The binder covers a mostly helical surface of a histidine kinase domain-containing protein from Spirochaetaceae, where nonpolar side chains and a tyrosine lie alongside several acidic residues. Nothing was tested at the bench: all structures and effects on binding are computed predictions.

Target sequence, possibly a single domain of the protein: MHYSLSDMILDLIQNSIEAKAERITLDLIRSDNYLTVRLCDNGCGMTEGELKKVSDPFYTDGIKHSQRKIGLGIPFLIQTVEQTDGRFEIHSEKNMGTSLDIQFNLGNVDTPPEGDWPGLFRQAFCFEGDYELVINRKLVSDDKRETGYTLSRIELKEVLGDFNDSAAMILLRDYMRSQEEDLLSQLKEIH

Starting design, a 92-residue minibinder: NNDENDPTPEGAAKRAEDELRESIQRLKTILRFLIKQFDLAEKELKDNPSEDARAIYRFFDFIIKNLLRLLKFLDPSVPEQFKAIWDKEINQ

Here is the predicted structure of the unmutated complex.
């Protein structure tokens, strides 16, 4: 099974939506061989005890019914990061929200491939719900210059219309691809 | 005095102003992309007329008009910045 970094992040965004978040912010920052991922939501959050449970790959008390269903993604993500010289932090407070700060070492041969970031962004915009999702995609060059783009779900929905409409969906896909292609072309010109 | 981490009401107001300015620039980037797509749709309608080509042309026409009106509300300089498309779609 080929499970990419983008697939892991999509699972986390679904958790934020299931947590009733009204605002979700995703930062994707590439610097050298590291990819930093910051995901913040203002959803229902977790108590200290709940946080320990979702972080434990061996937790078996069988809590299936809650306001938010916590999948297998967080323990797998922690294991992936620990095995590849990365970093993982999670902070959560009940009724305030959850934030994750992850660093992937892309130079490690065992780090999963990044996958399709524009494809992930499109999928994340297309879930049901009245949530904002802001995605900040950045490259930091050797001289500390930052370049990138920002996507706002509410802005794109207002401009393009309902994402269930096939024309709007095609435009969303093509726009997101164009932004990533422009960004990656800037990386090649620096080198 | 323009610290992004300034917790005061003045710092919060500055961040809100910066966010609005950035949103306007993103909407302009979307508009530039849509104008390119509209040019392609217009050429396709002229070269290969069909009901599908006409529907696609109308779709872009509608979206671009609405985005131009929104952007003018947010930034009164938009009719000058985007004069060609403004004259085509708004000033008839």
């Amino acid at each position: 099974m080929h499970y990419s970094l983008s697939d892991m992040i999509l699972d986390l965004i679904q958790n934020s939506i299931e947590a009733k978040a009204e605002r979700i912010t995703l930062d994707l920052i590439r610097s050298d061989n590291y990819l930093t991922v910051r995901l913040c939501d203002n959803g229902c959050g977790m108590t200290e005890g709940e946080l320990k449970k979702v972080s434990d790959p061996f937790y078996t008390d069988g809590i299936k019914h809650s306001q938010r269903k916590i999948g297998l993604g967080i323990p797998f993500l922690i294991q992936t990061v620990e095995q590849t010289d990365g970093r993982f932090e999670i902070h959560s407070e009940k009724n305030m929200g959850t934030s994750l700060d992850i660093q992937f070492n892309l130079g490690n041969v065992d780090t999963p491939p990044e996958g399709d970031w524009p494809g992930l962004f499109r999928q994340a915009f297309c879930f049901e719900g009245d949530y904002e999702l802001v995605i900040n995609r950045k490259l930091v060059s050797d001289d500390k210059r930052e370049t990138g783009y920002t996507l706002s779900r509410i802005e794109l929905k207002e401009v393009l219309g309902d994402f269930n409409d096939s024309a709007a969906m095609i435009l969303l896909r093509d726009y997101m691809r164009s932004q990533e292609e422009d960004l990656l072309s800037q990386l090649k010109e620096i080198h | 005095n323009n610290d992004e981490n300034d917790p005061t009401p003045e710092g919060a107001a500055k961040r809100a102003e910066d966010e609005l300015r950035e949103s306007i620039q993103r909407l302009k980037t979307i508009l530039r992309f849509l104008i390119k797509q509209f040019d392609l749709a217009e050429k396709e309608l002229k070269d290969n007329p069909s009901e599908d080509a006409r529907a696609i042309y109308r779709f872009f026409d509608f979206i671009i008009k609405n985005l131009l009106r929104l952007l003018k509300f947010l930034d009164p300089s938009v009719p000058e910045q985007f004069k060609a498309i403004w004259d085509k779609e708004i000033n008839q």

On the binder's first helix, S23 hydrogen-bonded to target E155, and R26 formed a salt bridge with the same glutamate while resting against T150. Binder I30 met target L156 and Y175, F33 lay against D174, Y175 and S178, and L34 touched L171. On the second helix, binder F59 contacted target A167 and L171, F60 also reached L171, and L67 met V159.

## Mutant 1: T29V

T29V left the modelled interaction essentially unchanged. On the first helix, threonine had only grazed target Y175 and Q179. Valine, with a methyl in place of the hydroxyl, settled against the Y175 ring, but this brought no clear benefit and the edit was not kept.

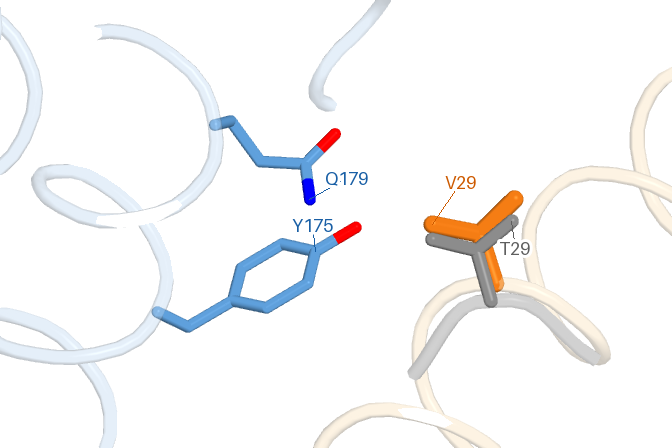
Binder edit T29V beside target Y175 and Q179, with the old side chain in gray, the new one in orange and target residues in blue. Throughout, dashed lines are the polar contacts of just the one model drawn; the discussion ignores those that don't recur across predictions.

## Mutant 2: F33L

F33L was predicted to destabilize the complex greatly. The phenyl ring had spanned target D174, Y175 and S178, and with leucine the binder could not be placed reliably. A smaller, branched side chain probably cannot replace that broad, flat contact. The starting design was retained.

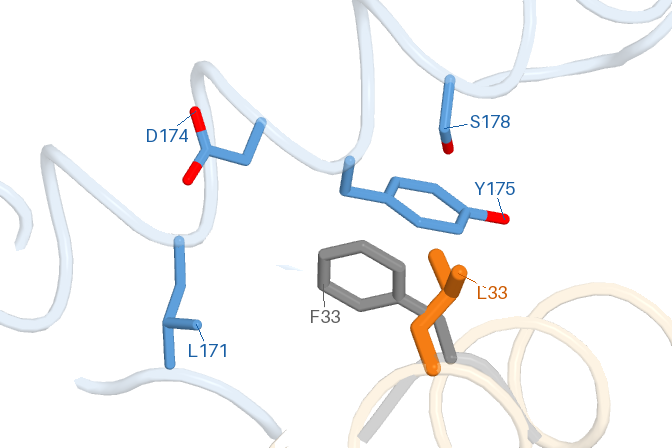
F33L overlaid on the earlier design's pose, with target L171, D174, Y175 and S178.

## Mutant 3: R26H, I30N, F33I

Together, R26H, I30N and F33I made the modelled interaction much weaker and were dropped. No dependable pose emerged. Histidine is shorter than arginine and mostly neutral, a poor substitute in the salt bridge to target E155. Asparagine would put a polar amide against L156 and Y175, and isoleucine removed the ring at binder position 33. Any of these could have contributed.

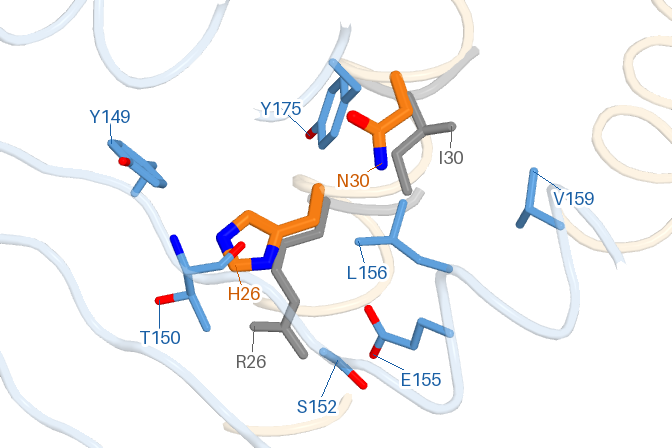
I30N and R26H overlaid on the earlier pose, near target residues including T150, E155, L156 and Y175.

## Mutant 4: Q37M, I63K

A large predicted destabilization followed from Q37M with I63K, and neither was kept. Binder Q37 had only brushed target L171, while I63, on the second helix, lay loosely beside V159, L160 and L171. The mutant's placement was uncertain. A lysine charge among these nonpolar residues may be costly, although its effect could not be separated from that of methionine.

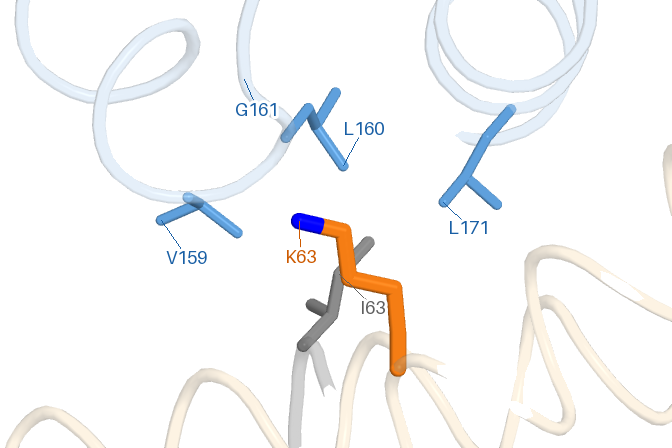
I63K with target V159, L160, G161 and L171.

## Mutant 5: L27F

With L27F, the modelled interaction became much stronger. Leucine on the first helix had scarcely reached target E155 and V159, whereas phenylalanine packed against both, and binder I30 gained a contact with V159. The larger ring probably filled space over the valine and the nonpolar stem of the glutamate. This mutant became the best design so far.

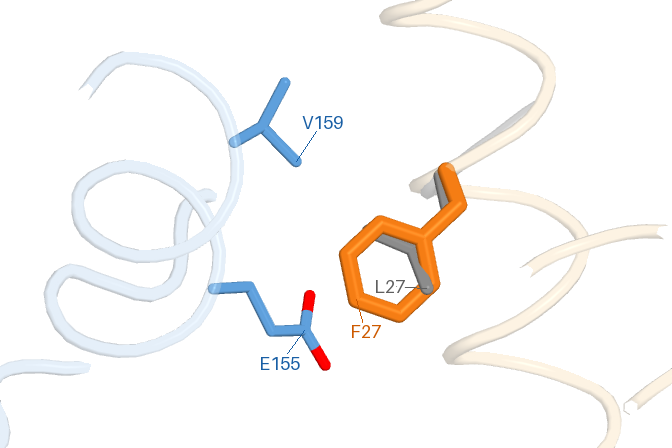
L27F with target E155 and V159.

## Mutant 6: R26S, F33Y, I63V

Combining R26S, F33Y and I63V was predicted to destabilize the complex severely relative to the best design so far, and the set was discarded. Without a trustworthy pose, the cause could only be inferred. Serine cannot form arginine's salt bridge to target E155, tyrosine adds a hydroxyl that may not fit near D174, Y175 and S178, and valine shortens a side chain already at the limit of contact.

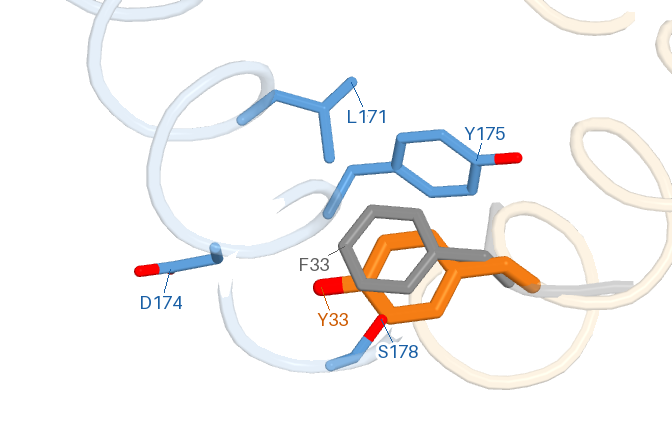
F33Y with target L171, D174, Y175 and S178.

## Mutant 7: R26H, I30Y

R26H with I30Y weakened the modelled interaction sharply and was not carried forward. Binder I30 had been nestled among target L156, V159 and Y175, where tyrosine may be too bulky, and histidine probably gave up the salt bridge to E155. The mutant had no reliable placement, and the two effects could not be told apart.

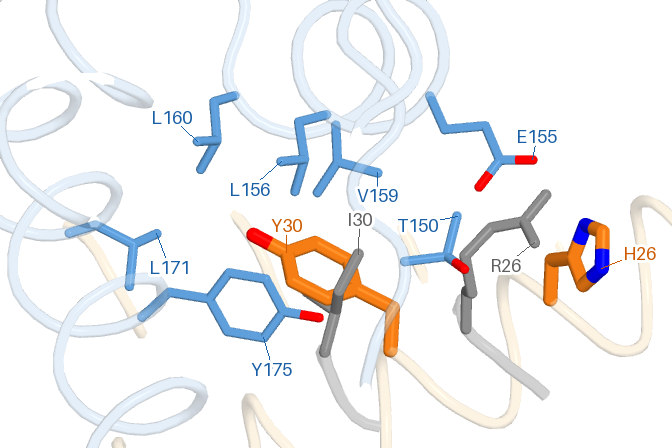
I30Y and R26H among target residues including T150, E155, L156, V159 and Y175.

## Mutant 8: F27A

The modelled interaction was far weaker with F27A. Phenylalanine had covered target E155 and V159, while alanine's methyl group made no lasting contact with the target. This supported the inference that the position benefits from a side chain long enough to cross the gap, and F27 stayed.

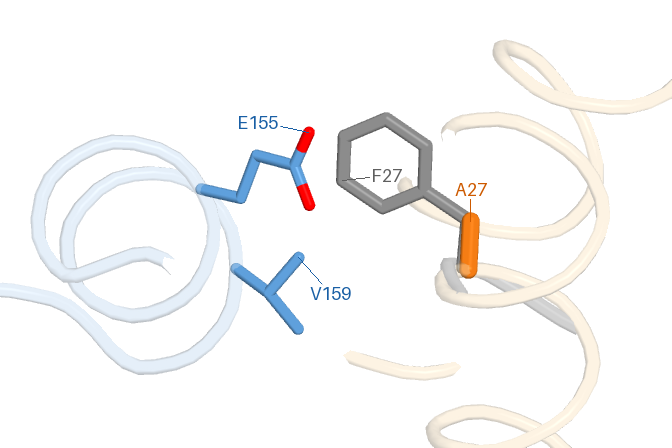
F27A with target E155 and V159.

## Mutant 9: F33L

F33L, this time in the design carrying F27, was again predicted to be strongly destabilizing. Removing the ring from target D174, Y175 and S178 once more left the binding pose unresolved. The added packing at binder position 27 apparently could not make up for it, so F33 was retained.

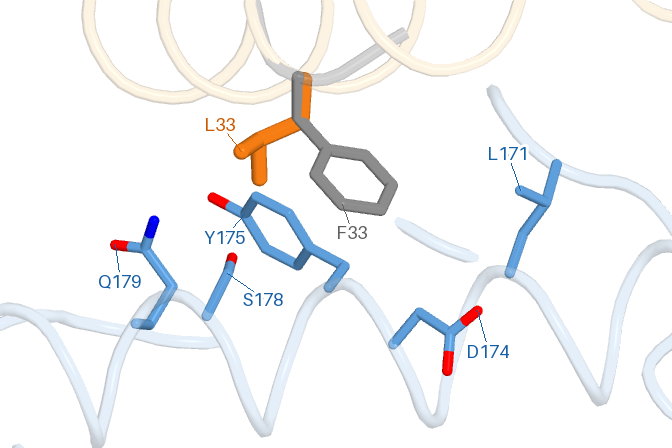
F33L superimposed on the earlier pose, with target L171, D174, Y175, S178 and Q179.

## Mutant 10: D18R, I56M, L70K

D18R, I56M and L70K together were predicted to stabilize the complex, and all three were carried forward. Binder positions 18 and 56 had no persistent target contact before or after. On the second helix, L70 had only skimmed target E158, whereas lysine lay along it and formed a salt bridge. That charge pair is a plausible explanation, though no mutant isolated it.

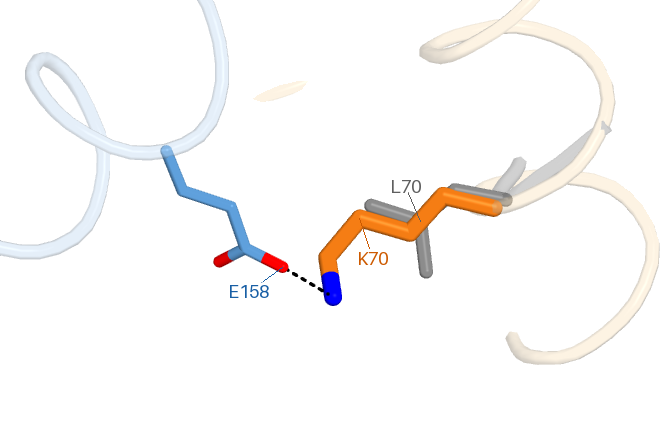
L70K with target E158.

## Mutant 11: F27Y, L67F

The pair F27Y and L67F made the modelled interaction weaker and was set aside. Tyrosine preserved the packing against target E155 and V159 and added a hydrogen bond to E158, while binder F67 met V159 as leucine had. However, binder K70 lost its salt bridge to E158. The hydroxyl may have competed for the carboxylate, or the bulkier F67 may have disturbed its neighbours.

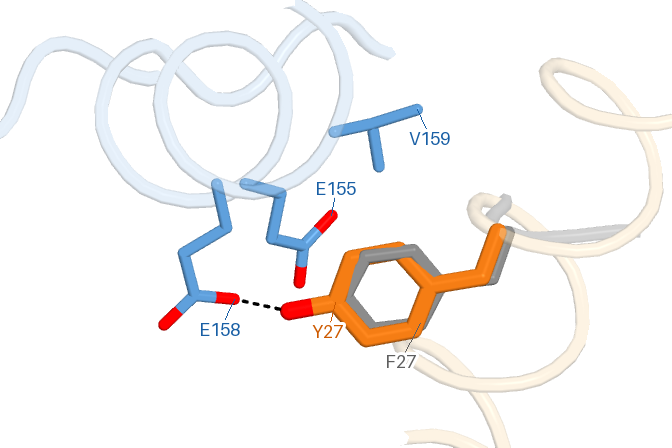
F27Y with target E155, E158 and V159.

## Mutant 12: R58E, F60L

The modelled interaction grew stronger with R58E and F60L, and both joined the best design so far. Of these second-helix positions, 58 made no stable target contact with either charge, while 60 remained against target L171. Elsewhere, binder Q37 now packed against L171, and M56 against A167 and I170. The smaller leucine may have let its neighbours settle closer, but the charge reversal could also have contributed.

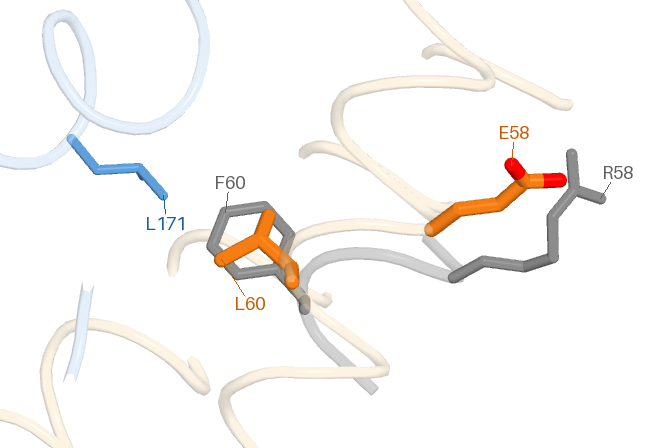
F60L and R58E with target L171.

## Mutant 13: F59L

F59L made no appreciable difference to the predicted stability of the complex. Leucine kept the second helix's contacts with target A167, A168 and L171, losing only the one with L160. This nonpolar patch therefore seemed not to require an aromatic partner. The best design so far kept F59.

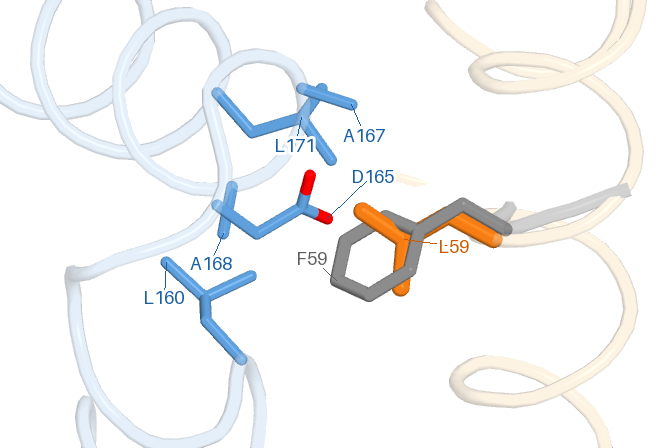
F59L with target L160, D165, A167, A168 and L171.

## Mutant 14: I30R, L34Y

Introducing I30R and L34Y greatly weakened the modelled interaction, and both were rejected. No convincing pose was obtained. Arginine would bring a long, charged side chain into the site formed by target L156, V159 and Y175. Binder L34 had been in only light contact with V159, L160 and L171, but tyrosine there may have added crowding as well as polarity.

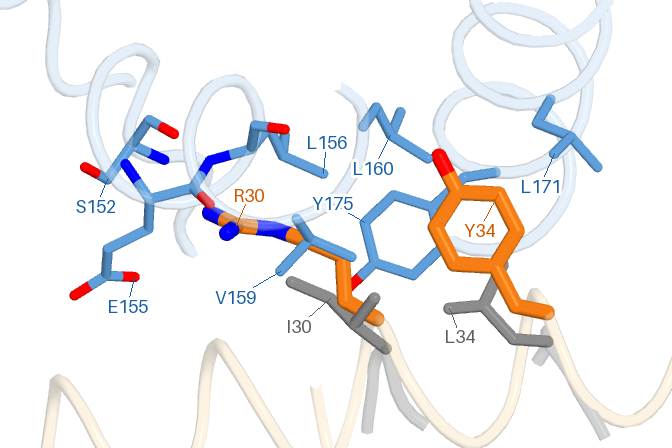
I30R and L34Y overlaid on the earlier pose, among target residues including L156, V159, L160, L171 and Y175.

## Mutant 15: E19R

After E19R, the modelled interaction was about as strong as before. Neither side chain at this first-helix position engaged the target steadily, consistent with a tolerated charge reversal. Binder K70 lost its packing against target E158, though not its salt bridge, at no evident cost. The edit was not adopted.

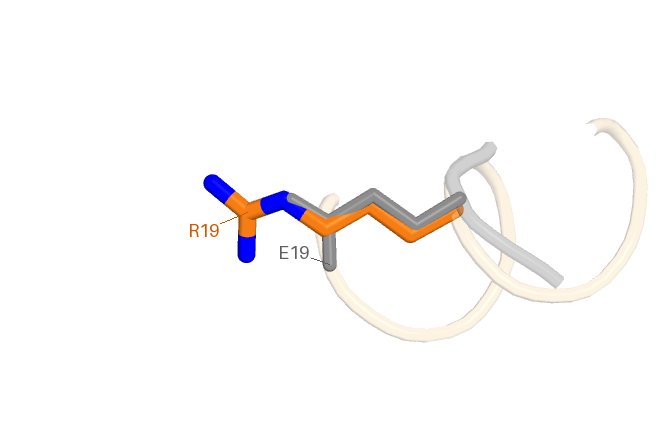
E19R, with no target residue near enough to be drawn.

## Mutant 16: F27L, M56F, S77G

F27L, M56F and S77G together were predicted neither to stabilize nor to destabilize the complex noticeably, and were not kept. Binder L27 only brushed target V159, and F56 contacted A167 and L171 but lacked methionine's contact with I170. Loop position 77 still had no consistent target contact, while binder L34 gained packing against L171. Given the earlier effect of L27F, the other edits may have offset the loss of the ring, but the contacts did not clearly explain how.

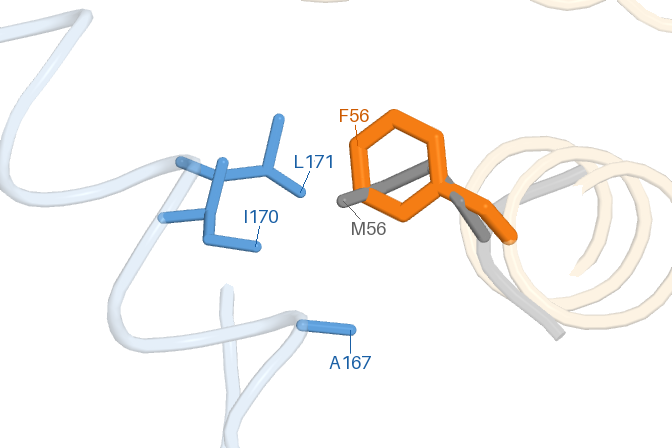
M56F with target A167, I170 and L171.

## The resulting design

The best design overall was mutant 12, which carried D18R, L27F, I56M, R58E, F60L and L70K. Its interface was predicted with confidence, and its modelled interaction was much stronger than that of the starting design.

Final sequence: NNDENDPTPEGAAKRAERELRESIQRFKTILRFLIKQFDLAEKELKDNPSEDARAMYEFLDFIIKNLLRKLKFLDPSVPEQFKAIWDKEINQ

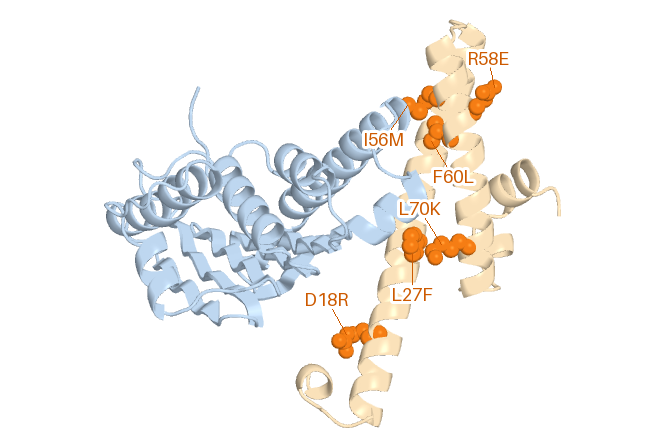
The whole final complex, with the target in pale blue, the binder in pale orange and side chains that differ from the start as orange spheres.

The predictions favor a closely fitted nonpolar core with positive charges at its acidic edges. On the binder's first helix, this means phenylalanine at 33 against target D174, Y175 and S178, a medium-sized nonpolar residue such as isoleucine at 30 among L156, V159 and Y175, and preferably phenylalanine at 27 over E155 and V159. On the second helix, nonpolar residues at binder positions 56, 59 and 60 cover the patch around target A167 and L171, with leucine serving about as well as phenylalanine at 59, and binder L67 covers V159. At the edges, binder S23 and R26 pair with target E155, and binder K70 with E158.

The clearest things to avoid are leucine at binder position 33 and alanine at 27, each predicted to be very damaging alone. Less certainly, because the edits came in groups, the predictions also disfavor replacing R26, putting polar, charged or bulky residues at 30, placing lysine at 63 or phenylalanine at 67, and introducing tyrosine at 27, 33 or 34.